# Lecture Notes: Mutating a Nanobody Against an RCK C-Terminal Domain

The target is an RCK C-terminal domain-containing protein from Clostridia.

Target sequence: MAALMLRPTVISFLDMNTHVGDVILDLEDVVLGPSSPLLGQTLRAVKIPEKTGLIVLAIKKAAGQMIFNPGSDEKLLVGDSMIVLGTDEQINALKRLSHDSGERACP

Starting nanobody sequence: EVKLVESGGGLVQPGGSLRLSCAASGSISSFLGIGWYRQTPGKQRDLVADILRSGRTIYGDSVKGRFTISRDNTKNTVYLQMNSLKPEDTAVYYCYGVDSNRNAYWGQGTQVTVSS

This is the structural model for those sequences.
């Protein structure tokens, strides 16, 4: 489903974060837990694309609303989920920023 | 299912203080976060304060330094001490919590009015 929404240029951009043509792109949610250092910050302040190479496609607020293409002033709160697209390495980098360690096993 | 009930709202003069309480019908010790939002008519709810399971506190920019959030897990209650109140603090204050399963809970709200 997510791949049908991506343009070739966007796909090429995501691929430039790998050295090998066997890259698998995943659409995944990253939940903000109570220990996350990202809590209380805006998307502008956390700089996820610069630190990880990911694109944040949406935020599902704990209160139930889904914010597609969230603005830079959107604050990250406990229980929110970031819907992201990227490689396993990029997603693991975000999990480390969000939770000190991801639930996925480290490579 | 946990119910949240706010109390302590009312009318106060600028520079005054109020203490809001949020009583939970069940245990809040496992909540990921619990705290306060406020809403003025026609606007979205704004974060006032949140206290995380870790004890870390998060405040909205306009209330930092004036408001203090605390929790008492044995009483299943969260408090918001509001000092140096300003007319712009006038709003309905909602208790809000997120449990360990990411279920969201909202109270019914309590009116705070700061007016001379």

All structures and outcomes below were computed, not measured: they are what a structure prediction model leads us to expect, and real binding may differ.

## 1. Ile58 to Val

Introducing Ile58 to Val gave a predicted decline in binding, so the starting nanobody remained the best design so far. Residues are numbered sequentially along each chain. Ile58 sat in the second binding loop (CDR2), against the target's Leu39 and Gly40. The model could not place Val58 reliably. Valine is slightly smaller than isoleucine, so it probably filled this greasy contact less well.

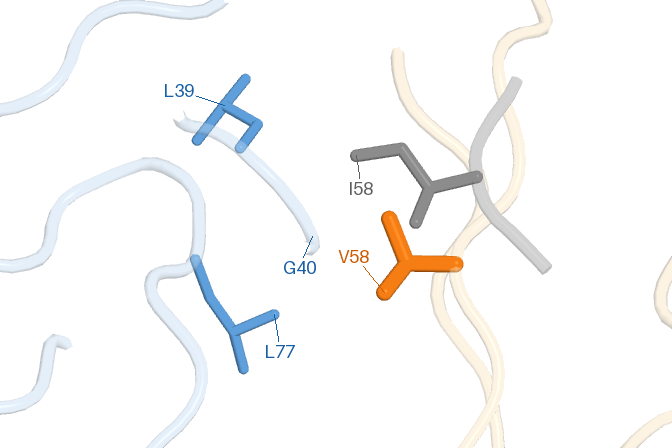
Close-up of Ile58 to Val, with the old side chain in gray, the new one in orange and the target's Leu39, Gly40 and Leu77 in blue. Only one of the repeated predictions is pictured each time, with dashes for its possible hydrogen bonds; the text goes by what most predictions agree on, which may be fewer bonds.

## 2. Arg102 to Asp

In CDR3 of the binder, Arg102 to Asp was predicted to weaken binding to the target, and the mutation was dropped. Arg102 had lain along the target's Val31 and hydrogen-bonded to its Ser81. No trustworthy position emerged for Asp102. Aspartate is much shorter and carries the opposite charge, so it likely could not replace the arginine's reach along Val31.

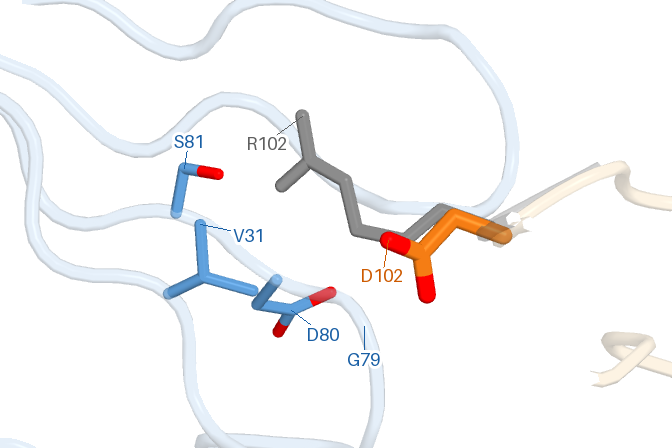
Close-up of Arg102 to Asp, with the target's Val31, Gly79, Asp80 and Ser81.

## 3. Arg102 to Met

The Arg102 to Met mutant bound the target about equally, probably; with no gain, the best design so far was unchanged. Met102 kept the contact with the target's Val31 but lost the hydrogen bond to Ser81. Elsewhere, the binder's Ile58 gained contact with the target's Leu77, while Arg56 lost its side-chain hydrogen bond to the backbone of Ser36. Methionine is long and greasy, which may be why it could stand in for arginine beside a valine.

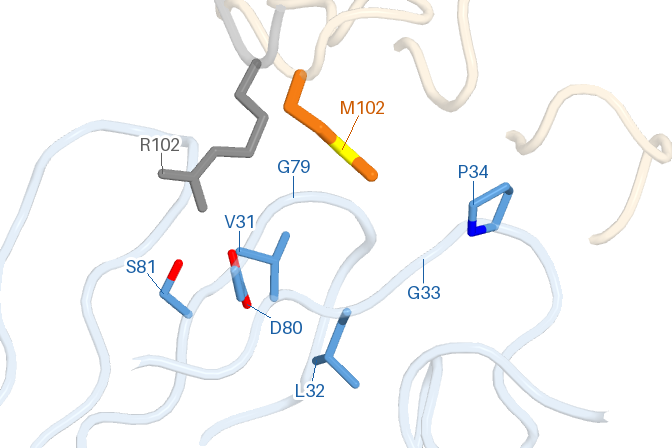
Close-up of Arg102 to Met, with the target's Val31, Leu32, Gly33, Pro34, Gly79, Asp80 and Ser81.

## 4. Ser54 to Asp

Owing to Ser54 to Asp, the complex was predicted to strengthen, and this mutant became the best design so far. Ser54, in CDR2, had no lasting contact with the target, and Asp54 only grazed Pro34. The larger changes were at other binder residues. Arg56 now hydrogen-bonded to the backbone of the target's Pro34 instead of Leu39, Ile58 reached Leu77, and Trp106 hydrogen-bonded to the backbone of Ala63. The benefit may therefore have been indirect, though the contacts do not show how Asp54 caused it.

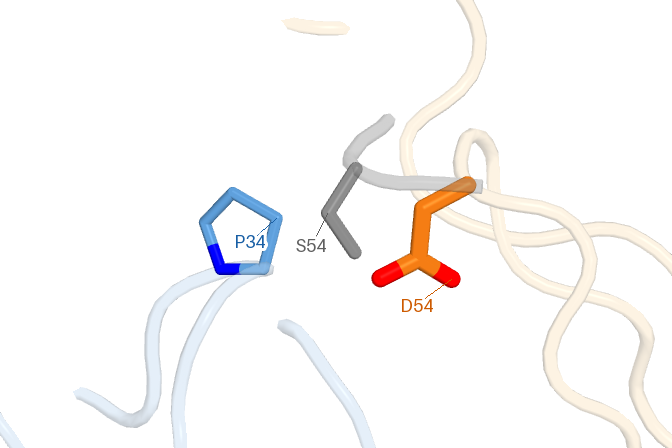
Close-up of Ser54 to Asp, with the target's Pro34.

## 5. Arg56 to Leu and Tyr59 to Glu

Introducing Arg56 to Leu with Tyr59 to Glu gave a large predicted decline in binding, and neither mutation was kept. Both residues are in CDR2. Arg56 had hydrogen-bonded through its side chain to the backbone of the target's Pro34, while Tyr59 came only lightly near Lys75. Neither replacement could be placed with confidence. Leucine cannot form a side-chain hydrogen bond, which plausibly contributed, but the two effects cannot be separated.

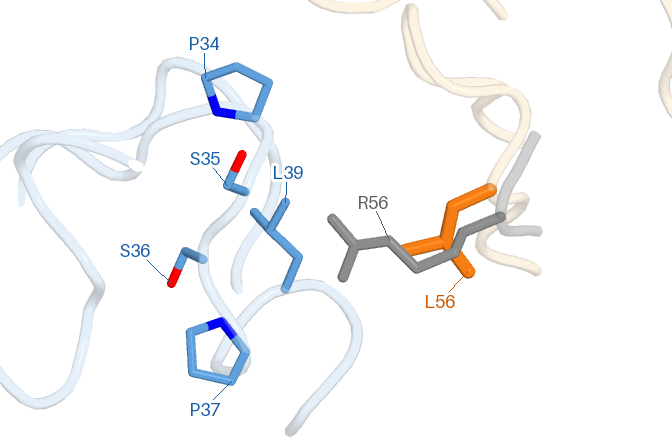
Close-up of Arg56 to Leu, with the target's Pro34, Ser35, Ser36, Pro37 and Leu39.

## 6. Leu52 to Met and Tyr96 to Arg

In CDR2 and CDR3 of the binder, Leu52 to Met and Tyr96 to Arg together were predicted to weaken binding to the target, so the pair was set aside. The whole binder shifted. Met52 touched the target's Pro34, Leu39 and Val78, where Leu52 had touched Val78 alone. Arg96 moved from the edge of Ala63 to Leu77. Asp46 gained a salt bridge with the target's Lys75, but Leu32 lost Pro34 and Leu47 lost Leu77. New contacts evidently did not guarantee a better prediction, and neither mutation can be blamed alone.

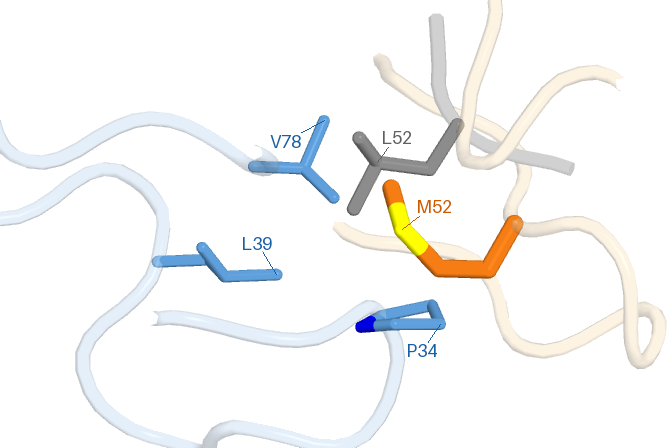
Close-up of Leu52 to Met, with the target's Pro34, Leu39 and Val78.

## 7. Ser30 to Asn and Ile58 to Val

The Ser30 to Asn, Ile58 to Val mutant bound the target far worse, probably, and the best design so far stood. Ser30, in CDR1, had no lasting target contact; Ile58 lay against Gly40 and Leu77. Neither new side chain was placed reliably. Val58 had already been unfavorable alone in the starting design, again consistent with lost greasy bulk. What Asn30 added is unknown.

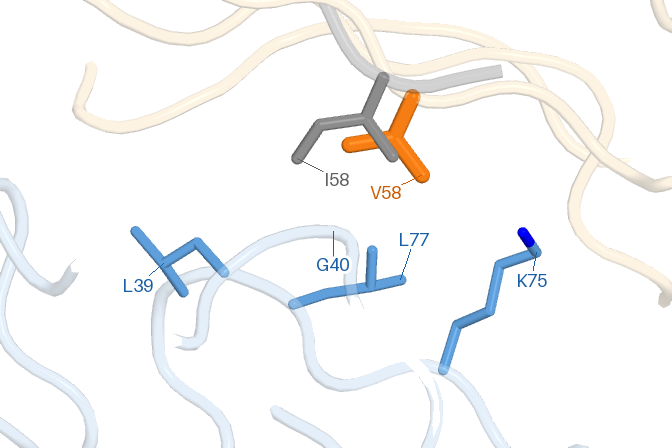
Close-up of Ile58 to Val, with the target's Leu39, Gly40, Lys75 and Leu77.

## 8. Leu32 to Phe and Arg53 to Ser

Owing to Leu32 to Phe and Arg53 to Ser, the complex was predicted to strengthen, and the double mutant became the best design so far. In CDR1, Phe32 kept leucine's contacts with the target's Pro34 and Val78. In CDR2, residue 53 lay at the margin of Pro34 before and after. Tyr96 gained contact with Ala62, while Trp106 lost its hydrogen bond to the backbone of Ala63. Phenylalanine's larger, aromatic surface may suit the proline and valine, but the credit belongs to the pair.

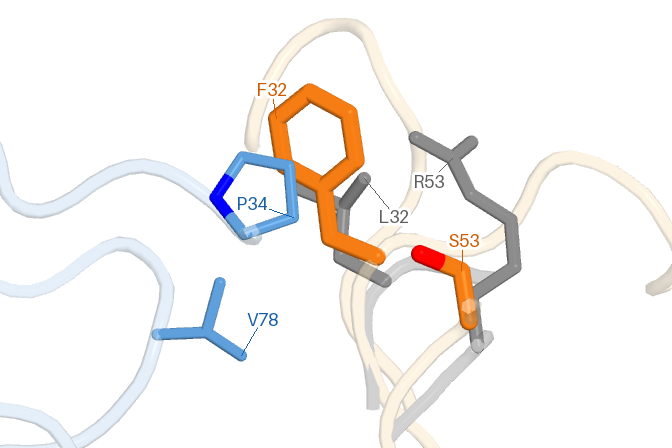
Close-up of Leu32 to Phe and Arg53 to Ser, with the target's Pro34 and Val78.

## 9. Ser30 to Asn and Gly33 to Ala

Introducing Ser30 to Asn with Gly33 to Ala gave a large predicted decline in binding, and both CDR1 mutations were discarded. Asn30, like Ser30, made no lasting target contact. Ala33 pressed more firmly on the target's Val78 than glycine had, yet Tyr96 lost its side-chain hydrogen bond to the backbone of Ala63. The added methyl group may have disturbed a tight fit, though this pair could not show which mutation mattered.

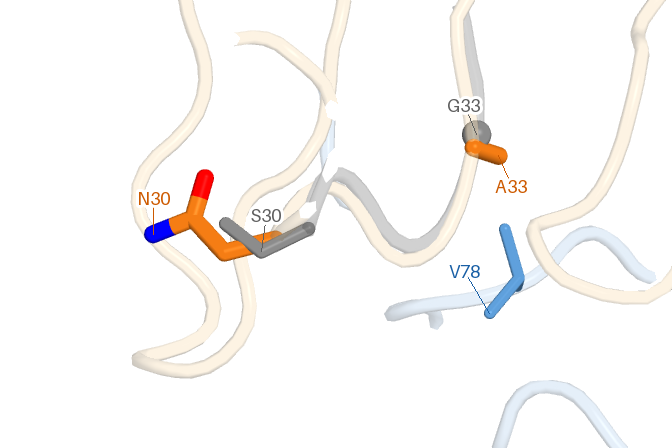
Close-up of Gly33 to Ala and Ser30 to Asn, with the target's Val78.

## 10. Gly33 to Ala and Ile34 to Met

In CDR1 of the binder, Gly33 to Ala and Ile34 to Met together were predicted to weaken binding to the target, so neither advanced. Residue 33 stayed at the edge of the target's Val78, and residue 34 had no lasting target contact in either version. The losses lay elsewhere: Leu52 left Leu39, and side-chain hydrogen bonds from Arg56 to the backbone of Ser36 and from Tyr96 to that of Ala63 disappeared. A new hydrogen bond from Tyr59's backbone to Lys75 did not offset them in the prediction.

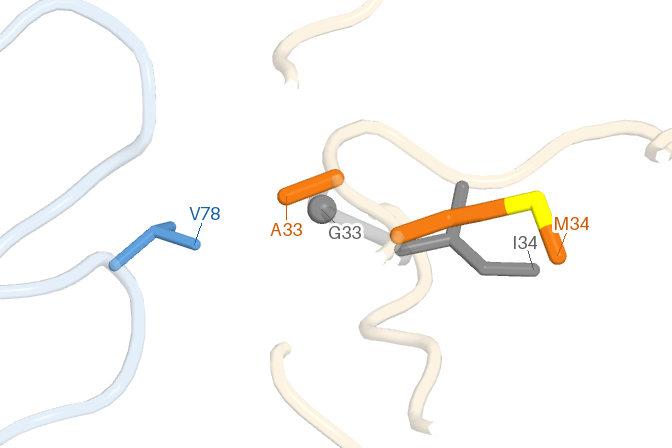
Close-up of Gly33 to Ala and Ile34 to Met, with the target's Val78.

## 11. Phe32 to Ala and Tyr96 to Arg

The Phe32 to Ala, Tyr96 to Arg mutant bound the target far worse, probably, and was not carried forward. Phe32 had covered the target's Pro34 and Val78. Tyr96 had rested on Ala62 and Ala63 and hydrogen-bonded to the backbone of Ala63. The model gave no dependable position for either replacement. Two aromatic rings were lost at once, a likely cost on a greasy surface, but the shares are unknown.

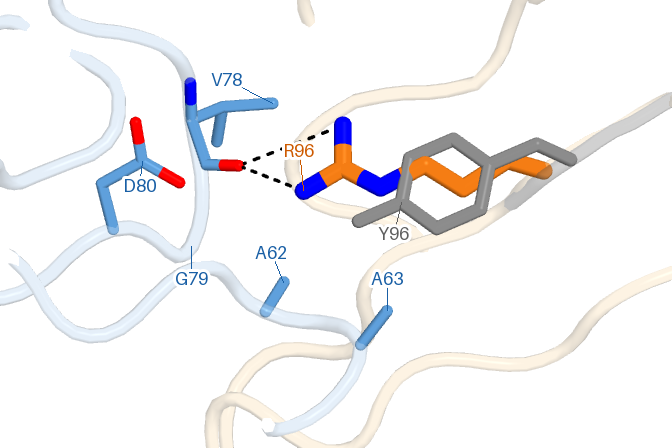
Close-up of Tyr96 to Arg, with the target's Ala62, Ala63, Val78, Gly79 and Asp80.

## 12. Tyr96 to Ala and Arg102 to Ser

Owing to Tyr96 to Ala and Arg102 to Ser, the complex was predicted to weaken greatly, leaving the best design so far in place. Both residues are in CDR3. Tyr96 had contacted the target's Ala62 and Ala63, and Arg102 its Val31. The replacements' contacts could not be modelled reliably. Both are much smaller, so they probably left these patches poorly covered, though the pair does not say which loss was greater.

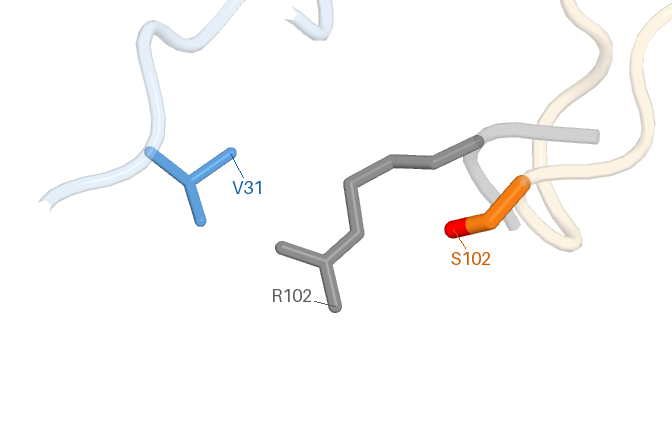
Close-up of Arg102 to Ser, with the mutant laid onto the earlier design's pose and the target's Val31 shown.

## 13. Phe32 to Trp and Gly33 to Glu

Introducing Phe32 to Trp with Gly33 to Glu gave a predicted decline in binding, and the pair was rejected. Trp32 kept the target's Pro34 and Val78 and added Gly79, Glu33 lay against Val78, and Arg102 gained contact with Gly79 and a hydrogen bond to its backbone. Only Tyr96's contact with Ala62 was lost. These contacts do not explain the decline; the bulkier side chains may have strained the fit.

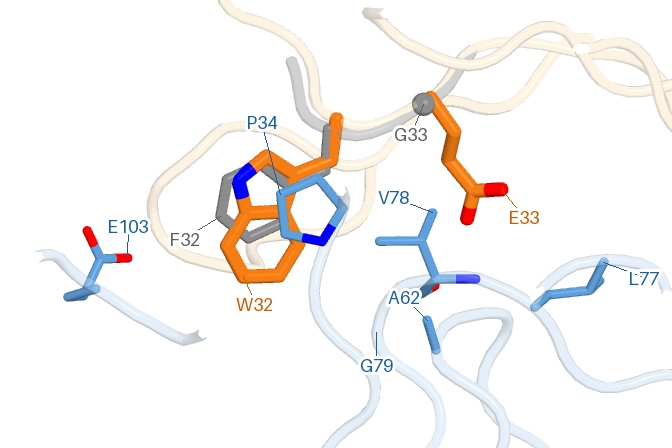
Close-up of Phe32 to Trp and Gly33 to Glu, with the target's Pro34, Ala62, Leu77, Val78, Gly79 and Glu103.

## 14. Gly33 to Arg and Tyr96 to Arg

In CDR1 and CDR3 of the binder, Gly33 to Arg and Tyr96 to Arg together were predicted to weaken binding to the target greatly, and the best design so far was retained. Gly33 had skirted the target's Val78, while Tyr96 had covered Ala62 and Ala63. Neither arginine could be positioned with confidence. Large, charged side chains probably suit these small, nonpolar target residues poorly, but the two effects remain tangled.

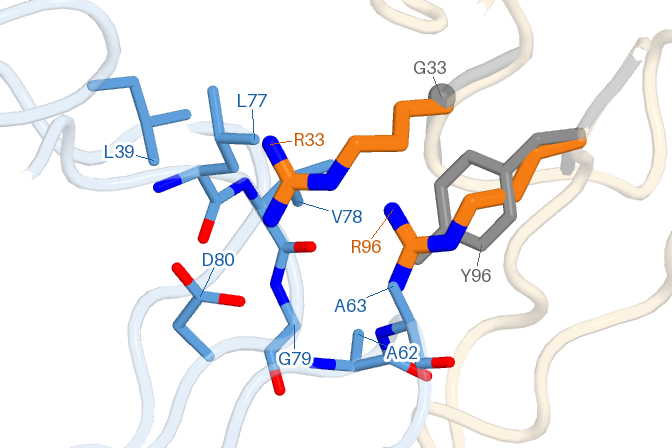
Close-up of Tyr96 to Arg and Gly33 to Arg, with the mutant laid onto the earlier design's pose and the target's Leu39, Ala62, Ala63, Leu77, Val78, Gly79 and Asp80 shown.

## 15. Gly33 to Ala

The Gly33 to Ala mutant bound the target far worse, probably, so glycine stayed. This mutation was now tested alone. Ala33 remained at the fringe of the target's Val78, but Leu52 lost Leu39, and Tyr96 lost both its contact with Ala63 and its hydrogen bond to that residue's backbone. Even one extra methyl group seemed too much here, perhaps by disturbing neighboring binder residues.

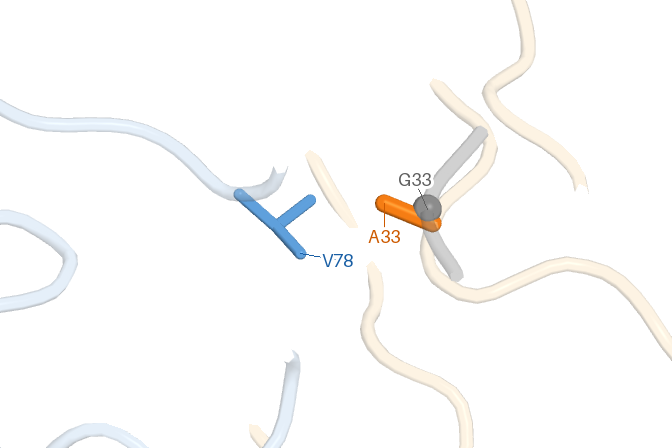
Close-up of Gly33 to Ala, with the target's Val78.

## 16. Ile34 to Met

Owing to Ile34 to Met, the complex was predicted to weaken, and isoleucine was kept. Residue 34 had no lasting target contact before or after. Yet Tyr96 lost its contacts with the target's Ala62 and Ala63, including the backbone hydrogen bond, while Tyr59's backbone gained one to Lys75. The longer, more flexible methionine may have acted indirectly, by disturbing the binder's own packing.

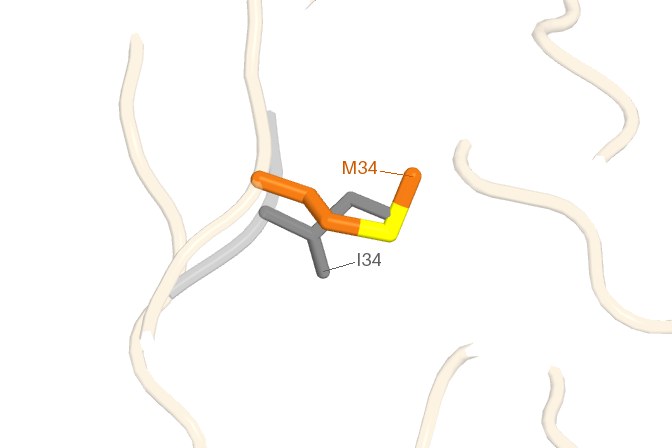
Close-up of Ile34 to Met, where no target residue is close enough to be drawn.

## 17. Arg56 to Ser and Val98 to Gly

Introducing Arg56 to Ser with Val98 to Gly gave a large predicted decline in binding, and neither mutation was adopted. In CDR2, Arg56 had hydrogen-bonded to the backbones of the target's Pro34 and Ser36. In CDR3, Val98 had rested on Ala62. The new contacts could not be resolved. Serine is polar but far shorter than arginine, and glycine has no side chain to cover an alanine; either loss could have contributed.

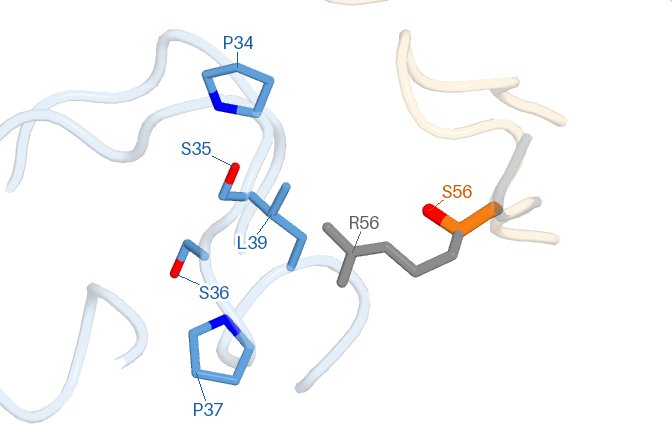
Close-up of Arg56 to Ser, with the mutant laid onto the earlier design's pose and the target's Pro34, Ser35, Ser36, Pro37 and Leu39 shown.

## 18. Leu52 to Phe

In CDR2 of the binder, Leu52 to Phe was predicted to weaken binding to the target greatly, so leucine remained. Leu52 had sat against the target's Leu39 and Val78. Phe52 had no position the model could support. Phenylalanine is also greasy, so polarity was not the issue; its larger ring was probably too bulky for this spot.

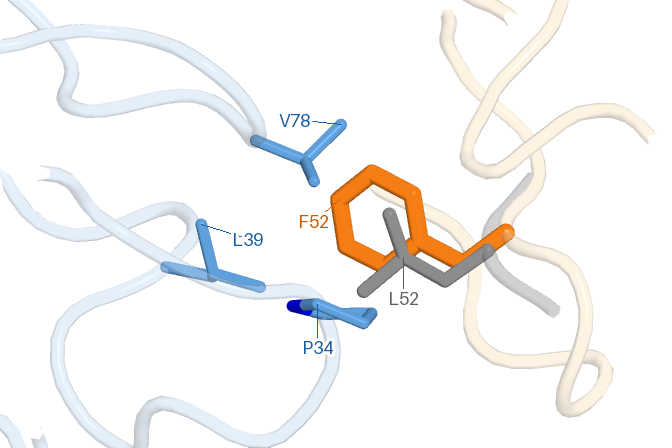
Close-up of Leu52 to Phe, with the target's Pro34, Leu39 and Val78.

## 19. Phe32 to Tyr and Tyr96 to Phe

The Phe32 to Tyr, Tyr96 to Phe mutant bound the target better, probably, and replaced the best design so far. Tyr32 kept the contacts with the target's Pro34 and Val78. Phe96 still covered Ala62 and Ala63 but, without a hydroxyl group, lost the hydrogen bond to the backbone of Ala63. Both positions stayed aromatic, which probably preserved their greasy contacts. The contacts do not explain the gain itself, or divide it between the mutations.

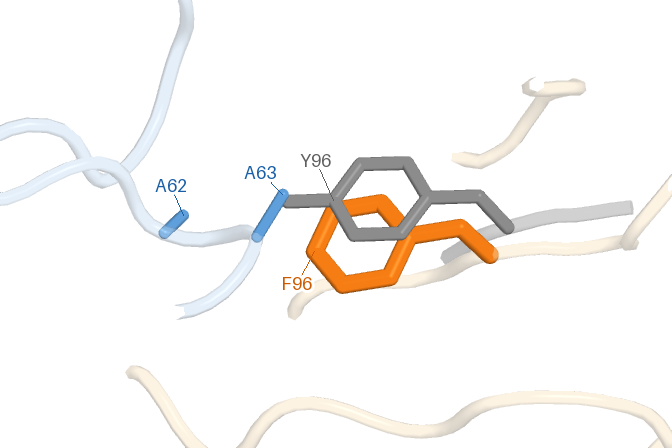
Close-up of Tyr96 to Phe, with the target's Ala62 and Ala63.

## The final design

This last mutant was the best overall, predicted to bind far better than the starting nanobody, with moderate confidence in its interface. It carries Tyr32, Ser53, Asp54 and Phe96.

Final nanobody sequence: EVKLVESGGGLVQPGGSLRLSCAASGSISSFYGIGWYRQTPGKQRDLVADILSDGRTIYGDSVKGRFTISRDNTKNTVYLQMNSLKPEDTAVYYCFGVDSNRNAYWGQGTQVTVSS

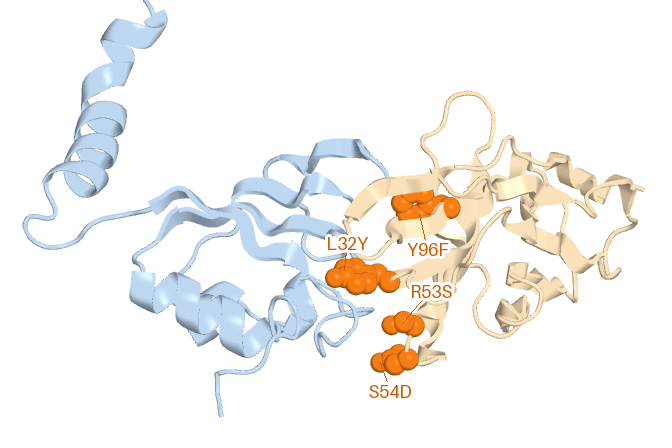
The whole final complex, with the target in pale blue, the binder in pale orange and the side chains that differ from the start as orange spheres.

## What this target wants from a binder

The predictions favor a snug, mostly greasy surface over the target's Pro34, Leu39, Ala62, Ala63, Leu77 and Val78. Binder position 32 appears to want a mid-sized aromatic, phenylalanine or tyrosine, and position 96 likewise. Alanine at either, arginine at 96 and tryptophan at 32 appeared only in weaker mutants, always with a second mutation.

Size matters closely. Keep Leu52, since phenylalanine alone was costly, and Ile58, since valine alone was unfavorable. Keep Gly33 and Ile34 too: Ala33 and Met34 each hurt alone, with little or no target contact of their own.

Position 102 needs a long side chain along Val31. Methionine roughly matched arginine, whereas aspartate was worse. Arg56 probably matters for its side-chain hydrogen bonds to the target's backbone, but it was only replaced alongside other mutations. Asp54 helped alone, for reasons the contacts leave open.

Above all, avoid judging a mutation only by the contacts it adds: several mutants gained some and were still predicted to bind worse.